# Refining a nanobody against a Bacillota acylphosphatase

The target was an acylphosphatase from Bacillota, and the binder was a nanobody (VHH). Every structure and binding outcome here was computed, with predicted interfaces standing in for measurements. Residues are numbered sequentially along each chain, without an antibody numbering scheme.

Target sequence: MVLRYHMLVSGLVQGVGFRYFVWQNALRLHLTGWVKNLDSGDVELEAEGPADQLDTFIKQVEKGSRFSRVEFVKVDAIEPTHSHSFEILN

Starting design: QVQLVESGGGLVQAGGSLRLSCAASGFTGSIIQNAWYRQAPGKEREWVAAIRTSTGKKKYADSVKGRFTISRDNAKNTVYLQMNSLKPEDTAVYYCYVAASTTYWGQGTQVTVSA

The starting design lay along the target's strand from Phe72 to Ala77. In CDR1, Ile32 touched target Val75, while Gln33 hydrogen-bonded to the backbone of Val73 and Val75. Framework residues Tyr37 and Trp47 met target Lys74. In CDR2, Ala50 and Lys59 rested against target Phe72, and Arg52 formed a salt bridge with Glu62 on a target helix. CDR3 supplied hydrogen bonds from Tyr97, Ala100 and Thr103 to target Asp76, Tyr5 and Ala77, respectively.

Each variant was made from the best design so far, called the current lead, and compared with it.

## CDR3 and the strand around Val75

A99V replaced a CDR3 alanine that only grazed target Val75, Asp76 and Ala77. The variant was predicted to bind better and became the current lead. Val99 settled against Val75 and Asp76, probably filling space that a methyl group had left open. Binder Thr103 traded its hydrogen bond to Ala77 for simple contact.

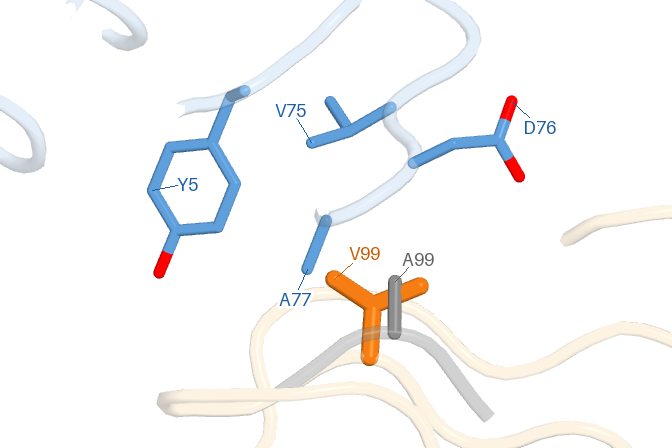
The A99V site with target Tyr5, Val75, Asp76 and Ala77, showing the old side chain in gray, the new one in orange and target residues in blue. These views use one predicted model apiece and draw its polar contacts as dashes; the text counts only contacts that most of the models share.

V99F put an aromatic ring in place of the valine lying against target Val75 and Asp76. It was predicted to destabilize the complex greatly, so valine stayed. Phe99 also reached Tyr5 and Ala77, but the backbone hydrogen bond from binder Ala100 to Tyr5 disappeared, as did Ile32's contact with that residue. The ring may have displaced its neighbors to make room.

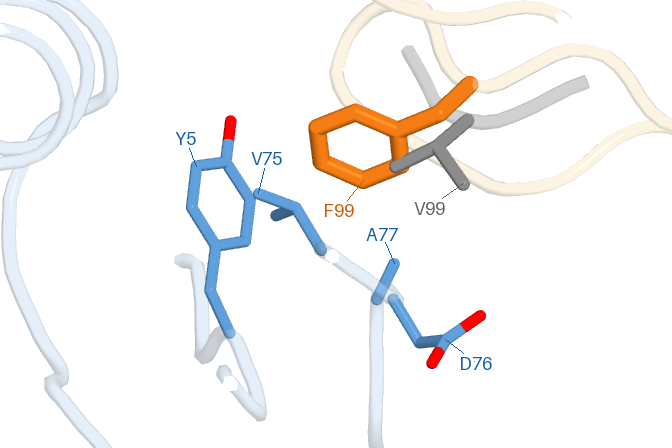
V99F beside target Tyr5, Val75, Asp76 and Ala77.

## The contacts of CDR1 and CDR2

In CDR1, I32Y replaced an isoleucine that touched target Tyr5 and Val75. Predicted binding was worse, and the replacement was dropped. Tyr32 lay against Asp55 and Ile58 on the helix instead, suggesting that these were a poor exchange for the hydrophobic contacts on the strands.

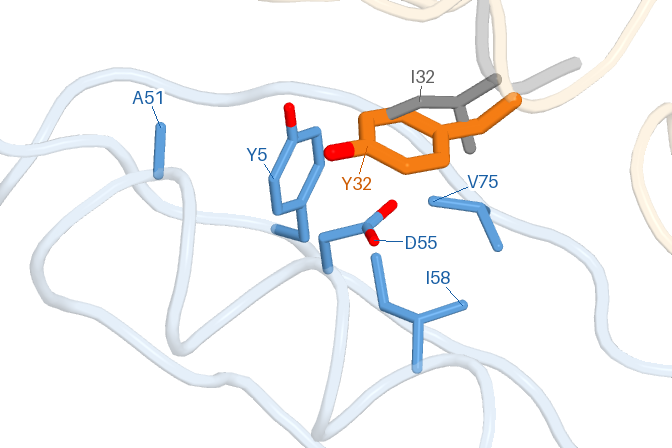
I32Y among target Tyr5, Asp55, Ile58 and Val75.

R52H changed the CDR2 arginine that paired with target Glu62 and touched Phe72. This variant was predicted to bind worse, leaving the lead unchanged. His52 hydrogen-bonded to Glu62 but lacked the salt bridge and the Phe72 contact. A rigid, mostly neutral ring apparently could not make up for them.

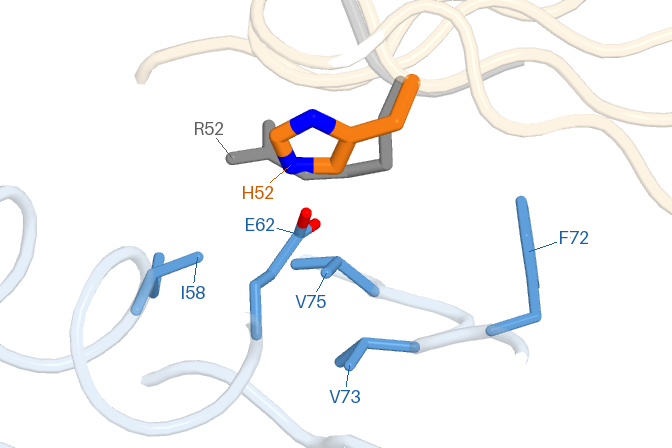
R52H with target Ile58, Glu62 and Phe72.

## Along the target's strands and helix

T103N altered the CDR3 threonine resting against target Ala77. The replacement was predicted to stabilize the complex greatly and joined A99V in the current lead. Asn103 kept the contact and hydrogen-bonded to the Ala77 backbone, although binder Ile32 lost touch with Tyr5. The amide, reaching farther than threonine's hydroxyl, probably suited this exposed stretch of backbone.

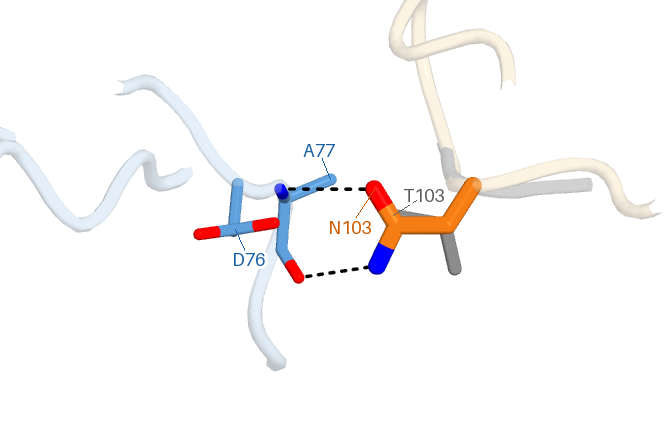
T103N next to target Asp76 and Ala77.

V99A restored the original alanine where valine now touched target Tyr5, Val75 and Asp76. The variant was predicted to bind far worse and was discarded. Ala99 merely brushed Val75, supporting the idea that this position had space to fill.

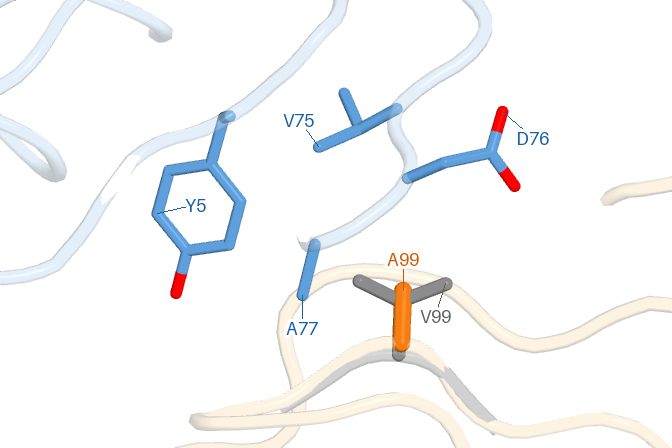
V99A with target Tyr5, Val75, Asp76 and Ala77.

S30R introduced a long, positive side chain at a CDR1 serine with no consistent target contact. Predicted binding was essentially unchanged, and serine was retained. Arg30 formed a salt bridge with target Asp55 but also approached the target's Lys59, so attraction and repulsion may have canceled.

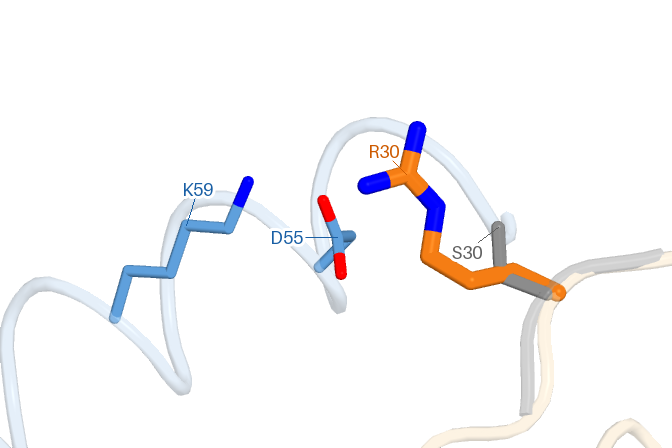
S30R near target Asp55 and Lys59.

A100S added a hydroxyl to the CDR3 alanine whose backbone hydrogen-bonded to target Tyr5. It made no appreciable difference to predicted stability and was not kept. Ser100 made the same bond, as expected of an interaction that does not use the side chain.

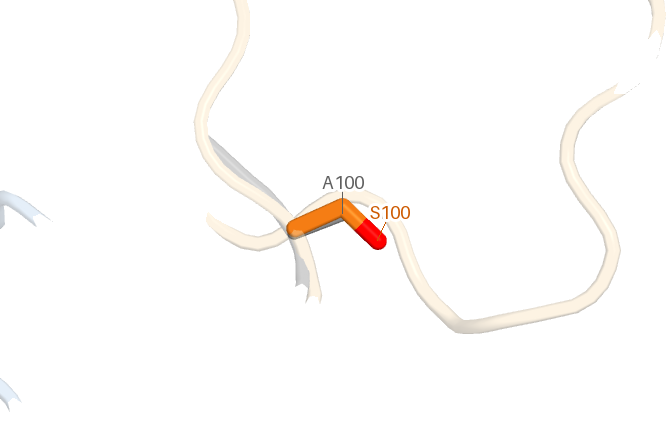
The A100S site, with no target residue close enough to be drawn.

R52Y exchanged the arginine contacting target Glu62 and Phe72 for tyrosine. It was predicted to destabilize the complex, and arginine remained. Tyr52 touched Glu62 without a salt bridge and no longer met Phe72. Binder Thr55 gained a hydrogen bond to Glu62, and Ile32 reached Ile58, but as with histidine, a ring seemed a poor fit.

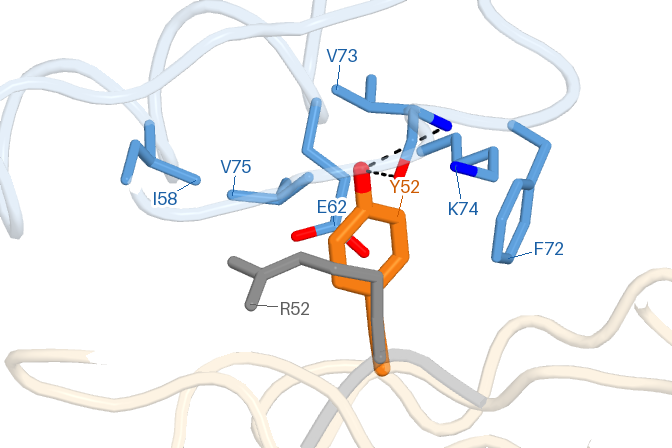
R52Y with target Ile58, Glu62 and Phe72.

V99T swapped the valine against target Tyr5, Val75 and Asp76 for a polar residue of similar shape. The variant was predicted to bind about as well as the lead, which kept valine. Thr99 preserved those contacts and added a hydrogen bond to the Val75 backbone. Shape probably mattered most here, with the new bond perhaps offsetting the cost of burying a hydroxyl.

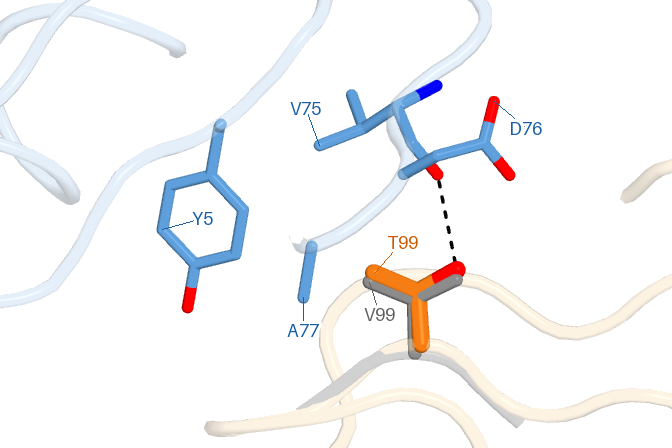
V99T beside target Tyr5, Val75, Asp76 and Ala77.

Y97P replaced the CDR3 tyrosine that hydrogen-bonded to target Asp76. A large loss of stability was predicted, and the variant was set aside. Pro97 made no lasting target contact, and binder Val99 lost Tyr5. Proline also lacks a backbone NH and may have distorted the base of the loop, so the missing bond need not account for the whole loss.

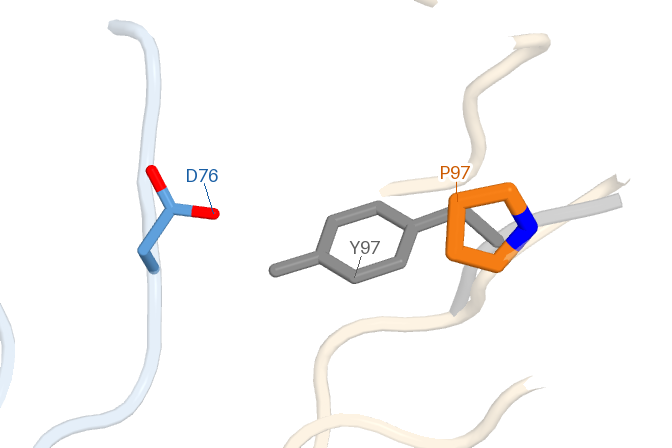
Y97P with target Asp76.

V99I added one carbon to the valine touching target Tyr5, Val75 and Asp76. Binding was predicted to be far worse, so the lead stood. Ile99 kept Val75 and Asp76 but lost Tyr5. That alone hardly explains so large an effect, though the series suggests a tight size limit: alanine too small, isoleucine and phenylalanine too large.

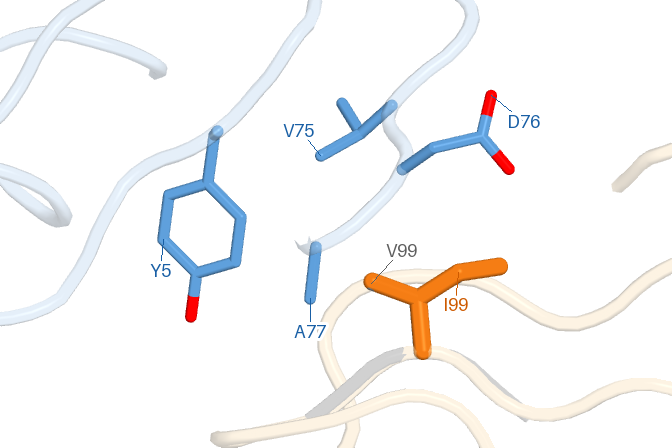
V99I among target Tyr5, Val75, Asp76 and Ala77.

## CDR2 at Glu62 and CDR3 at Ala77

R52S put a small polar residue in place of the arginine that bridged to target Glu62 and touched Phe72. It was predicted to stabilize the complex and entered the current lead alongside A99V/T103N. Ser52 hydrogen-bonded to Glu62, binder Thr55 moved against the same residue, and Ile32 gained Tyr5 and Ile58. The salt bridge was therefore dispensable. Serine may have let the surfaces settle together while still bonding to the glutamate, in a way the bulkier histidine and tyrosine could not.

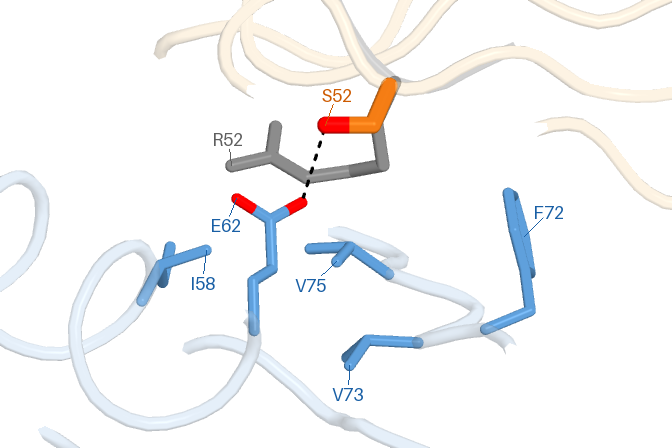
R52S with target Ile58, Glu62 and Phe72.

S54A removed the hydroxyl of a CDR2 serine that touched target Lys59 and hydrogen-bonded to Glu62. Predicted binding held steady, and the replacement was not adopted. Ala54 kept the Lys59 contact without the bond, which perhaps mattered little with binder Ser52 also available to Glu62.

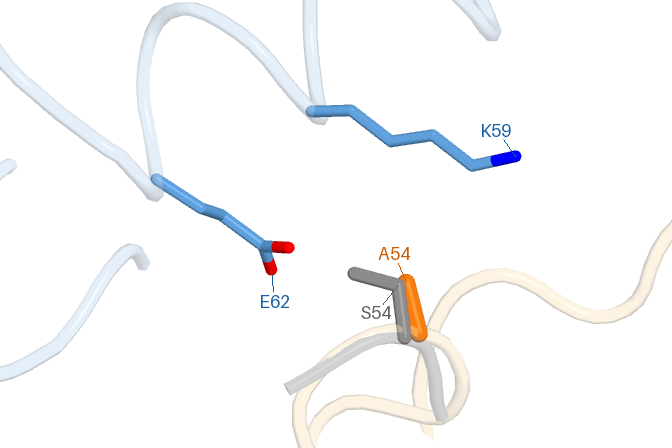
S54A beside target Lys59 and Glu62.

N103Y replaced the asparagine that touched target Ala77 and bonded to its backbone. This variant was predicted to bind much worse and went no further. Tyr103 still touched Ala77, but the bond vanished and binder Val99 lost Tyr5. The large ring probably could not place its hydroxyl where the amide had been.

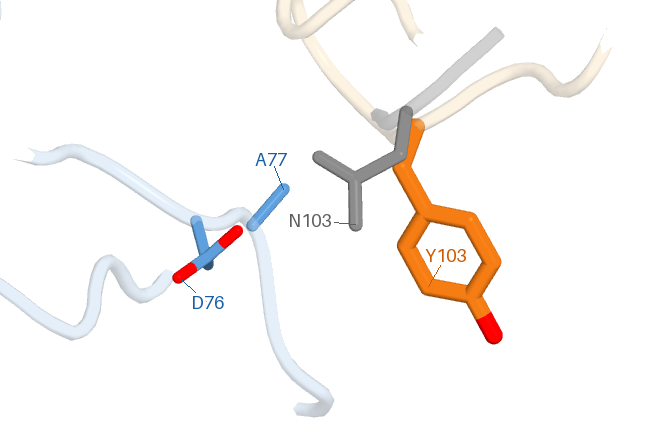
N103Y next to target Asp76 and Ala77.

K57R changed a CDR2 lysine that hydrogen-bonded to the backbone of target Val70, in a loop. The complex was predicted to be about equally stable, so lysine stayed. Arg57 bonded to the backbone of both Val70 and Glu62. Such bonds may gain little where water competes for the same groups.

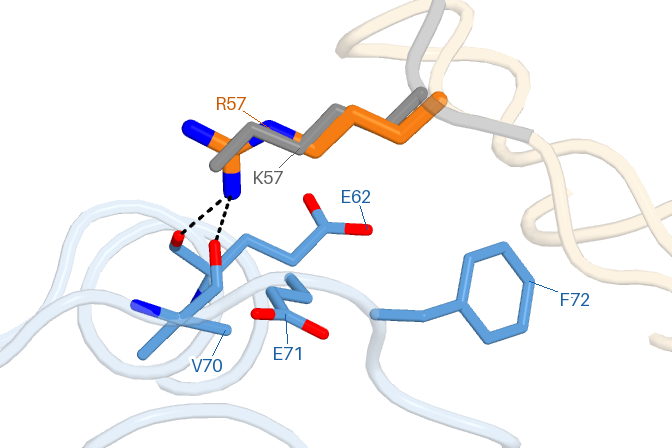
K57R with target Glu62, Val70, Glu71 and Phe72.

N103D turned the amide bonded to the target's Ala77 backbone into a carboxylate. It was predicted to destabilize the complex severely, and asparagine was kept. Asp103 touched Ala77 without bonding to it. Binder Tyr97 shifted its hydrogen bond from Asp76 to Ala77, Tyr37 bonded to Asp76, and Ile32 and Val99 lost Val75 and Asp76, respectively. Aspartate matches asparagine in size, so the likely causes were the missing hydrogen-bond donor and a negative charge near target Asp76.

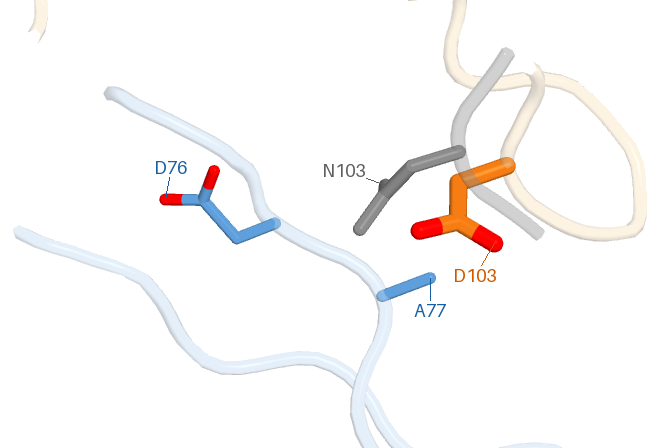
N103D next to target Asp76 and Ala77.

## The resulting interface

The best design overall carried R52S/A99V/T103N. It was predicted to bind far better than the starting design, and its interface was modelled with confidence.

Final design: QVQLVESGGGLVQAGGSLRLSCAASGFTGSIIQNAWYRQAPGKEREWVAAISTSTGKKKYADSVKGRFTISRDNAKNTVYLQMNSLKPEDTAVYYCYVVASTNYWGQGTQVTVSA

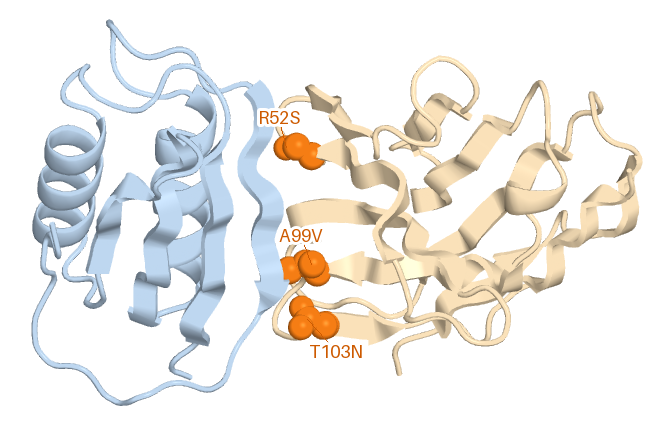
The whole final complex, with the target in pale blue, the binder in pale orange and the side chains that differ from the start as orange spheres.

## What the target wants from a binder

The predictions favor a close fit along the target's strand from Phe72 to Ala77 and against neighboring Tyr5. Binder position 99 calls for a small branched residue, valine or threonine, while alanine, isoleucine and phenylalanine are best avoided. Position 103 favors asparagine, a compact, neutral partner for the Ala77 backbone, over threonine and especially over tyrosine or aspartate. Tyr97, facing target Asp76, is preferred to proline, and Ile32, against Tyr5, Ile58 and Val75, is preferred to tyrosine. Binder Gln33, Trp47 and Ala50 also held the strand from start to finish, though they were never varied.

Opposite target Glu62, the predictions favor a small hydrogen-bonding serine at position 52 over arginine, and both over the rings tried. The replacements at binder positions 30, 54, 57 and 100 changed predicted binding little, even when they added a salt bridge or hydrogen bond. Overall, the predictions favor side chains that fit the available space and preserve their neighbors' contacts.